The target is the dual-specificity RNA pseudouridine synthase RluA from Gammaproteobacteria.

Target sequence: MHPYLRPPAAVLKPFTYDPNWVVYADDEILIVNKPSGLLSVPGRGDDKQECLLSHLHNTYPDALIVHRLDMDTSGLMVLARNKAAHRDLSRQFQDRKTAKRYQALCSGIISQNSGQIALPMRCDWERRPLQMVDFLLGKGAHTQWRLLKQYTHYFSVELTPTTGRSHQLRLHMQMLGHPILGDNLYADHYALHQAPRLCLHAEYLGFTHPSRQRWLEFSIAADFAIPNTIRTTA

Starting minibinder: SDNENLDGVDISDMSPDGLRDLPERQNAQLIRLFIKMSYVDDKQSPEYLRLEAKYNRLDAANHETGAKLAQ

Predicted structure:
């Protein structure tokens, strides 16, 4: 059961484009480090047109979305710069030929060092944008997790999804009983207020360059800016 | 409730109202069984195998419910 009967309204803040968001660029691809709180693509409504893609178009008018991160998730994304690259990268994501790893801070104390979550999921049609587990109508979703460090009331975890369903990592960790800190959709009141942002970051991305046929890897560490007063080792 | 047995429900004569609520209840129990199974370390233990058997029966019942509702 979700901690909320209705999802809270999204809070949108304006962004100033930062060229350092672009980690790598060539004629075929862009690698960007999306900040937390910025939509990947335009949302519905006139007030939701600002997004990562619109900012990138000022310098890279040819940029095309291949995949997306949740608004409040930070970290690595790849974009295509032409139709052929877009087709190739989209196929790699569809065929699960990319490698993705996330870091998260999750509520509570966990006794196991690793595990897997294979709960099928779909959009909760009556409570959009929430997602829900549904064994009958949901699509397969799979998340591996590995404990990095246990603190007194939360832990750091590496999350490795093999599927890319909307809100997958957030829902899967909530279902496991350890919602991500600062999650305004899936966390209880306590976990929501333990951090000033959703503590989920796309730390690593690996894929084959669409024209050069070389495996590329990118890694950028998370910085959740958790105050020292709550960052205690158990 | 956690004690509700939803893995052996006969749906052939169930009213439309009863059948309409059943998928949500079966789904919730499947989630609880999956989570219980995920915290059992030995996947060959009697505890795991018992949970897995109940999970498989409930999954089959849930699938049958879905097929009935699609008619």
């Amino acid at each position: 059961m979700h901690p909320y009967l209705r999802p809270p309204a999204a809070v949108l803040k304006p962004f100033t484009y930062d060229p350092n968001w672009v980690v790598y660029a060539d004629d075929e691809i862009l690698i960007v480090n999306k900040p937390s709180g910025l939509l990947s693509v335009p949302g519905r409504g006139d007030d939701k047109q600002e997004c990562l893609l619109s900012h990138l178009h000022n310098t890279y008018p040819d940029a095309l979305i291949v995949h997306r991160l949740d608004m409040d998730t930070s970290g690595l994304m790849v974009l295509a710069r032409n139709k052929a690259a877009h087709r190739d990268l989209s196929r790699q994501f569809q065929d699960r030929k990319t490698a993705k790893r996330y870091q998260a801070l999750c509520s509570g104390i966990i006794s196991q060092n690793s595990g897997q979550i294979a709960l099928p999921m779909r959009c909760d049609w009556e409570r959009r944008p929430l997602q829900m587990v549904d064994f009958l109508l949901g699509k397969g979703a799979h998340t591996q997790w590995r404990l990095l460090k246990q603190y007194t009331h939360y832990f750091s975890v590496e999350l490795t999804p093999t599927t890319g369903r909307s809100h997958q990592l957030r829902l899967h960790m909530q279902m496991l009983g350890h919602p991500i800190l600062g999650d305004n959709l899936y966390a209880d009141h306590y976990a929501l207020h333990q951090a000033p942002r959703l503590c989920l970051h796309a730390e690593y991305l690996g894929f084959t360059h669409p024209s050069r046929q070389r495996w590329l890897e990118f890694s950028i560490a998370a910085d959740f800016a958790i105050p020292n007063t709550i960052r205690t080792t158990a | 409730s956690d004690n509700e047995n939803l893995d052996g429900v006969d749906i052939s004569d169930m009213s439309p109202d009863g059948l309409r609520d059943l998928p949500e209840r079966q789904n919730a129990q499947l989630i609880r069984l999956f989570i219980k199974m995920s915290y059992v370390d030995d996947k060959q233990s009697p505890e795991y195998l018992r949970l897995e058997a109940k999970y498989n029966r409930l999954d089959a019942a849930n699938h049958e419910t879905g097929a009935k509702l699609a008619q």

All structures and binding effects described here come from computation, not from experiment.

The first mutant changes binder phenylalanine 34 to leucine. Phe34 sits in helix 1 and rests against target Ile117 and Leu119. The swap is expected to reduce affinity sharply, so the starting design remains the incumbent. No reliable bound structure emerges, but a plausible reading is that a shorter, branched side chain cannot cover this strand surface as a flat ring does.

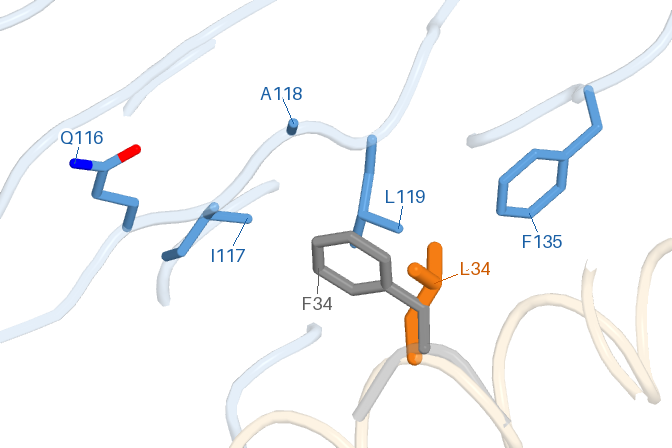
Phenylalanine 34 to leucine, laid onto the incumbent's pose, with the old side chain gray, the new one orange, and target residues including Ile117, Ala118 and Leu119 blue. Only one of the repeated predictions is pictured each time, with dashes for its possible hydrogen bonds; a bond that most other predictions lack is treated as absent in the text.

In binder helix 2, the next swap is glycine 66 to alanine, at a position that only grazes target Leu136. The mutant underperforms in silico and is dropped. Ala66 makes equally slight contact. Elsewhere, binder Ile35 and His63 meet target Leu176 and Leu136, respectively, while binder Asp41 loses its hydrogen bond to target Gln112. These mixed changes do not clearly explain the decline.

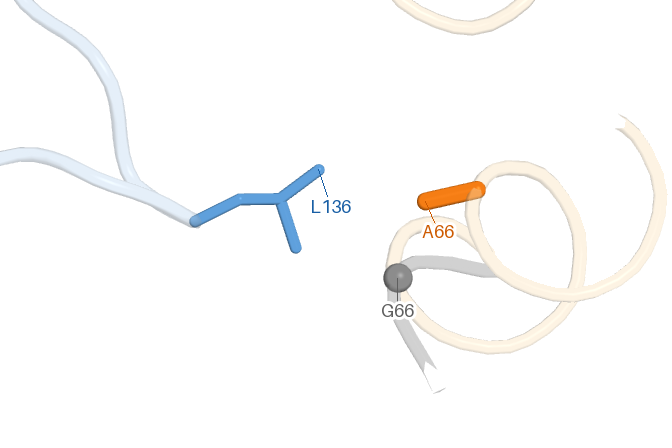
Glycine 66 to alanine, beside target Leu136.

Changing leucine 30 to phenylalanine alters a binder helix 1 residue that lies against target Phe135. By the score, the result is far inferior, and the incumbent stays. The mutant cannot be placed on the target with confidence. The larger, rigid ring may not fit the space that leucine occupies.

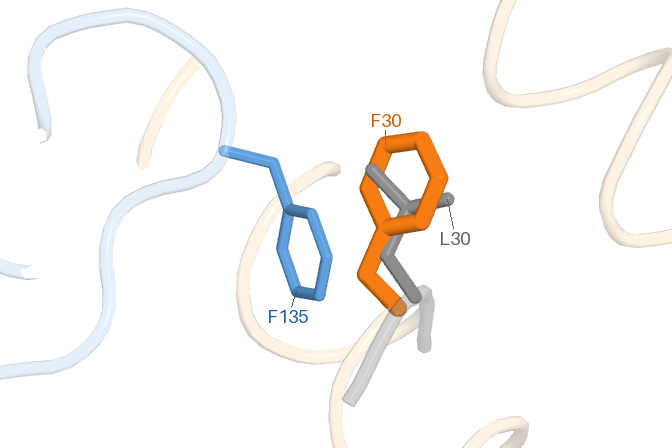
Leucine 30 to phenylalanine, with target Phe135.

Another mutant takes binder asparagine 62 to glutamate in helix 2, where Asn62 brushes target Phe135 and Leu136. Predicted affinity falls steeply, and the swap is set aside. There is no dependable pose to inspect. A negative charge may be costly beside these hydrophobic side chains, especially with target Asp134 nearby.

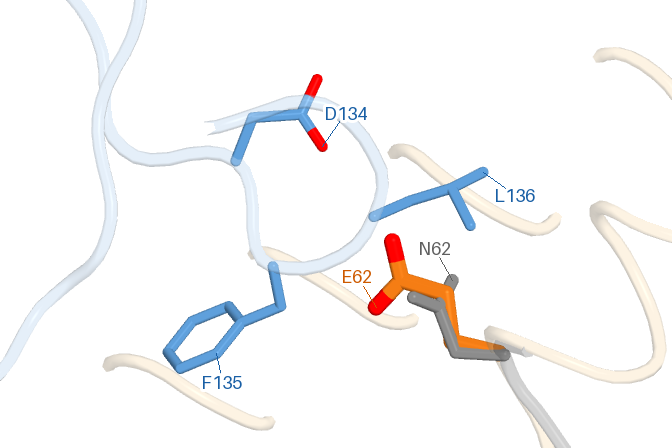
Asparagine 62 to glutamate, near target Asp134, Phe135 and Leu136.

The swap of phenylalanine 34 to histidine revisits the binder ring that covers target Ile117 and Leu119. This mutant performs about as well as the incumbent in silico, and Phe34 stays. His34 contacts target Ala118 and Leu119 and hydrogen-bonds to the Ala118 backbone. Binder Ile31, Ile35 and His63 gain packing, but the hydrogen bonds from binder Tyr39 to the target Leu176 backbone and from binder Asp41 to target Gln112 disappear. The gains and losses with this smaller, polar ring appear to cancel.

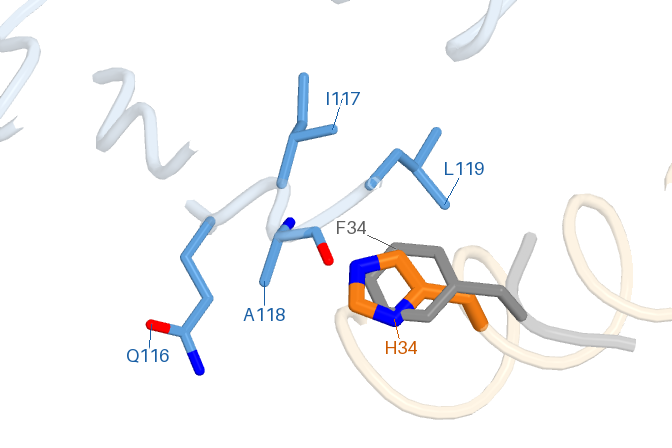
Phenylalanine 34 to histidine, alongside target Gln116, Ile117, Ala118 and Leu119.

At the same binder position, phenylalanine 34 to methionine puts a flexible chain in place of the ring over target Ile117 and Leu119. The swap is expected to reduce affinity and is not kept. Met34 touches target Ala118 and Leu119, and binder Ile35 and His63 gain contacts, but binder Tyr39 and Asp41 again lose their hydrogen bonds. Methionine offers no backbone bond in return. Taken with leucine and histidine, this suggests that a flat aromatic shape matters more here than hydrophobicity alone.

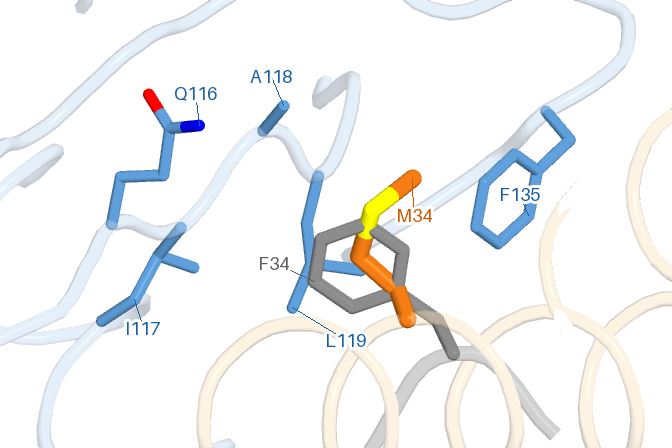
Phenylalanine 34 to methionine, with target Ile117, Ala118, Leu119 and Phe135.

Asparagine 5 to proline falls in a loop near the binder's N terminus, where Asn5 has no consistent contact with the target. Predicted affinity is essentially unchanged, and the incumbent stands. Pro5 also stays off the target, although binder Ile35 picks up target Leu176. Stiffening this loop probably has little bearing on the interface.

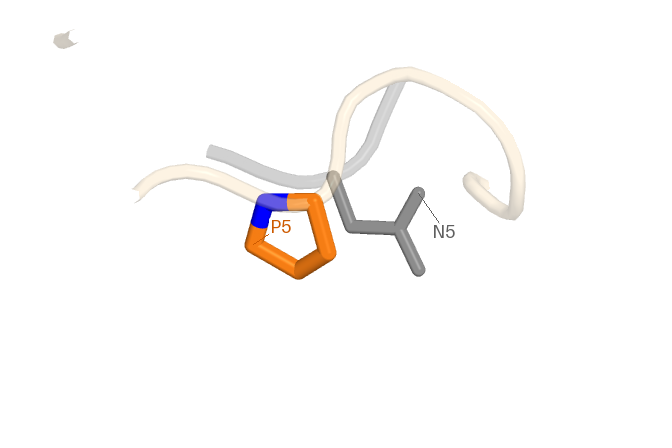
Asparagine 5 to proline, with no target residue close enough to draw.

Next comes binder phenylalanine 34 to tyrosine, again at the contact with target Ile117 and Leu119. The mutant outperforms in silico and becomes the incumbent. Tyr34 retains both contacts, adds packing against target Ala118 and hydrogen-bonds to that residue's backbone. Neighbouring binder Ile35 now reaches target Met175 and Leu176. Tyrosine seems to combine the coverage of phenylalanine with the backbone bond seen for histidine, a pairing that neither leucine nor methionine supplies.

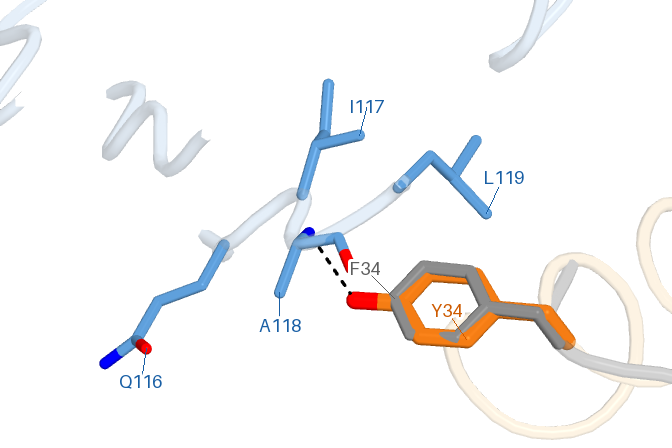
Phenylalanine 34 to tyrosine, alongside target Gln116, Ile117, Ala118 and Leu119.

With Tyr34 carried forward, valine 40 to isoleucine enlarges a binder loop residue that makes no lasting target contact. The two designs are about level by the score, so Val40 remains. Ile40 finds no partner on the target either, which likely leaves its extra carbon with nothing to contribute.

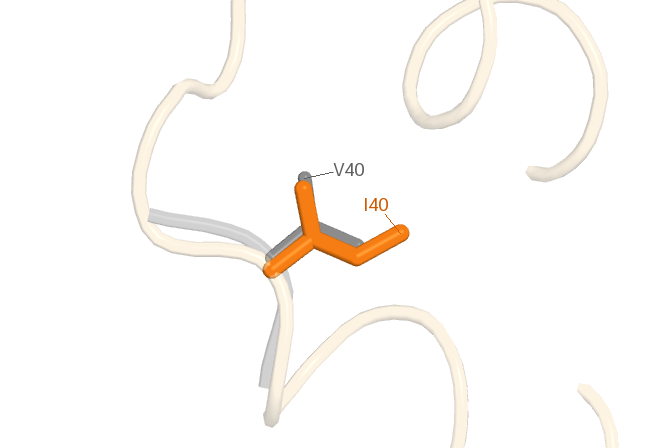
Valine 40 to isoleucine, with no target residue within drawing range.

The adjacent binder loop position changes from aspartate 41 to asparagine. In the current incumbent, Asp41 only skims target Gln112. No appreciable change in affinity is expected, and the swap is left behind. Asn41 does form a hydrogen bond to target Gln112, but such a bond on a loop may gain little over the bonds both side chains could make with water.

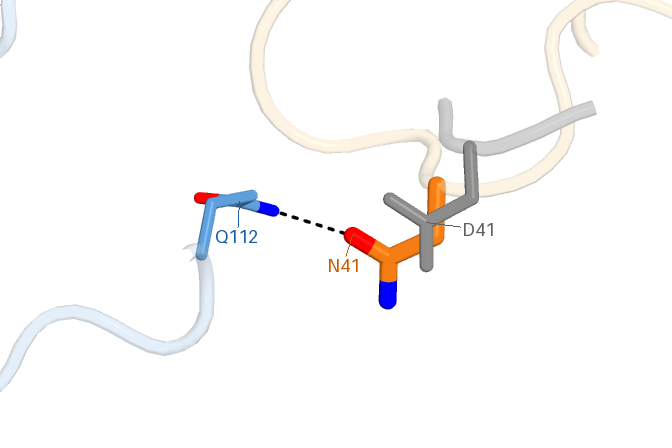
Aspartate 41 to asparagine, with target Gln112.

Back in binder helix 2, asparagine 62 to isoleucine replaces a polar residue that now sits against target Leu136. This swap is expected to enhance affinity, and it joins Tyr34 in the incumbent. Ile62 keeps the Leu136 contact. Binder His63 gains a hydrogen bond to the backbone of target Phe135, while binder Ile35 loses target Met175. A nonpolar side chain is probably a better neighbour for leucine than a small amide, and a much better one than charged glutamate.

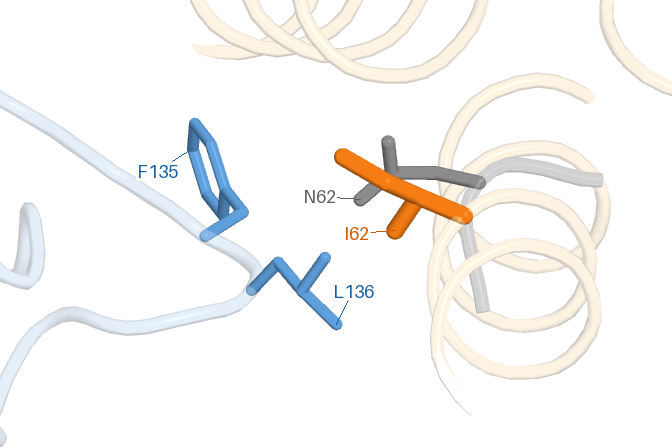
Asparagine 62 to isoleucine, near target Phe135 and Leu136.

Tyrosine 55 to arginine exchanges a binder helix 2 ring that leans on target Phe135 for a long, charged chain. The mutant is inferior by the score, and Tyr55 is retained. Arg55 makes no stable target contact. Binder Tyr34 gains target Phe135 but gives up Ile117 and Ala118, including the backbone hydrogen bond, while binder Tyr39 gains target Gln112. The ring at position 55 may therefore both cover target Phe135 and help hold the binder in an orientation that suits Tyr34.

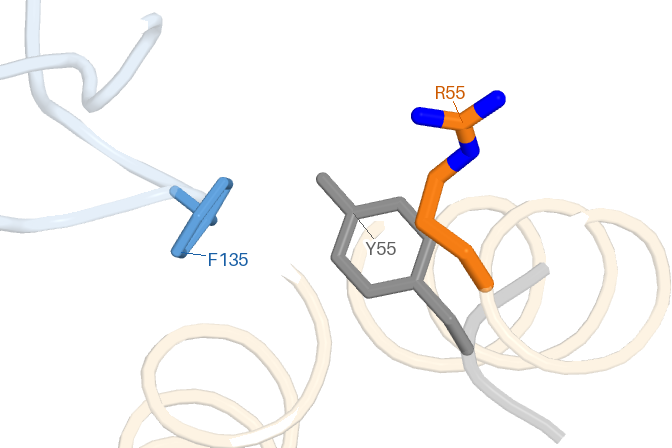
Tyrosine 55 to arginine, beside target Phe135.

In binder helix 1, asparagine 27 to lysine replaces an amide that hydrogen-bonds to the backbone of target Val133 and Phe135. In silico, the mutant underperforms by a wide margin and is discarded. No trustworthy bound arrangement is found. An amide can both donate and accept hydrogen bonds, whereas lysine is longer and its side chain only donates, so it probably cannot reproduce the paired attachment.

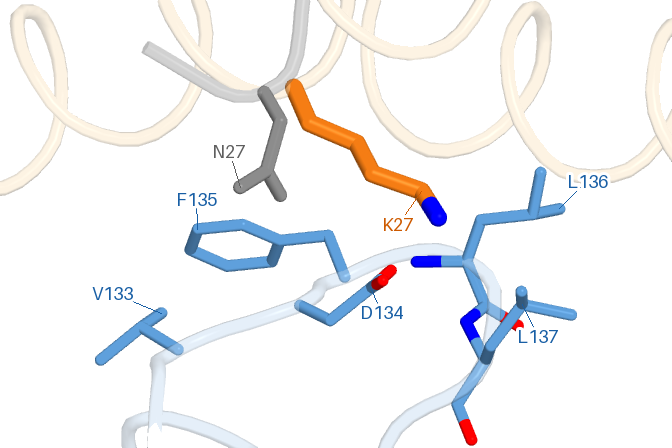
Asparagine 27 to lysine, laid onto the incumbent's pose near target Val133, Asp134 and Phe135.

Proline 23 to isoleucine lies earlier in the same binder helix, where Pro23 makes only glancing contact with target Leu136. The mutant is superior by the score and takes over as the incumbent. Ile23 nestles against Leu136, and binder Ile35 regains target Met175. The larger hydrophobic side chain likely covers more of the target leucine, though removing proline's backbone constraint could also contribute.

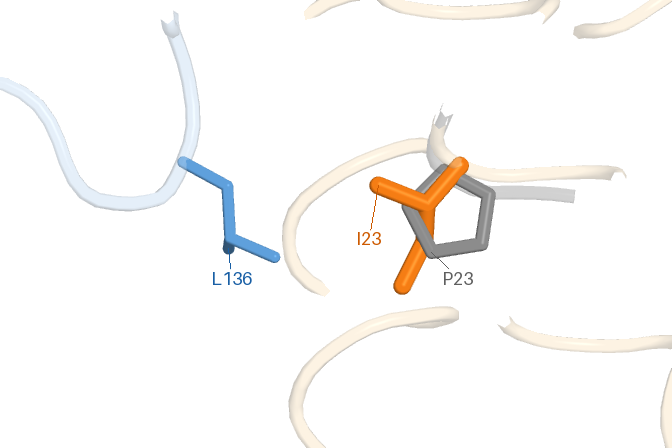
Proline 23 to isoleucine, beside target Leu136.

The swap of isoleucine 62 to histidine changes a binder helix 2 residue that also presses against target Leu136. Predicted affinity holds about steady, so Ile62 stays. His62 preserves that contact, while binder Tyr39 gains target Gln112 and binder Tyr55 loses target Phe135. The position apparently need not be aliphatic: a largely neutral ring seems to offer a comparable packing surface.

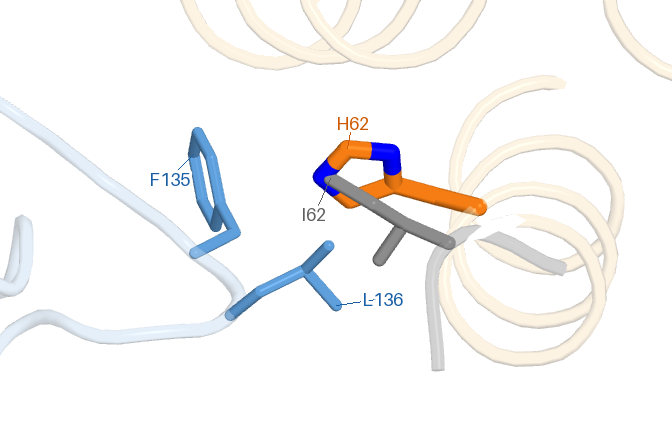
Isoleucine 62 to histidine, near target Phe135 and Leu136.

The best design overall carries proline 23 to isoleucine, phenylalanine 34 to tyrosine and asparagine 62 to isoleucine. It far outperforms the starting design in silico, and its interface is predicted with confidence.

Final sequence: SDNENLDGVDISDMSPDGLRDLIERQNAQLIRLYIKMSYVDDKQSPEYLRLEAKYNRLDAAIHETGAKLAQ

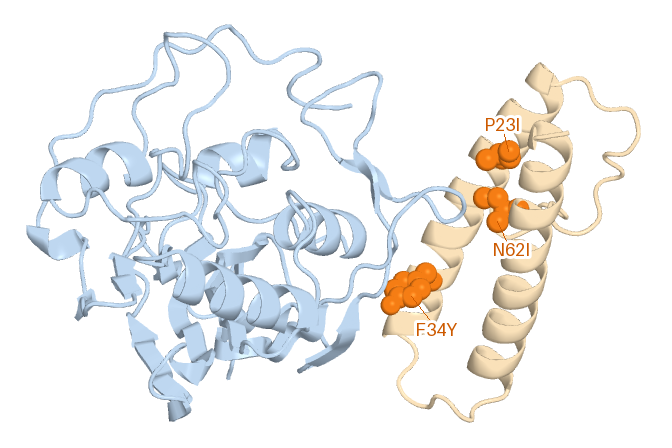
The whole final complex, with the target pale blue, the binder pale orange, and binder Ile23, Tyr34 and Ile62 as orange spheres.

For this target, the predictions favor hydrophobic packing anchored by hydrogen bonds to the target backbone. Binder position 34 does best with an aromatic ring that covers target Ile117, Ala118 and Leu119 while bonding to the Ala118 backbone, as tyrosine does. Position 27 favors a short amide for the backbone of target Val133 and Phe135. Binder Leu30, Ile31 and Tyr55 surround target Phe135, while target Leu136 is covered by isoleucine at binder position 23, isoleucine or histidine at 62, and His63. Binder Ile31, Ile35 and Tyr39 extend the modelled interface across target Met175, Leu176 and His178, though no mutant tests them directly.

The predictions disfavor leucine or methionine at binder position 34, phenylalanine at 30, alanine at 66, and the charged replacements Lys27, Arg55 and Glu62. The swaps tried at loop positions 5, 40 and 41 make little computed difference, even when one adds a hydrogen bond.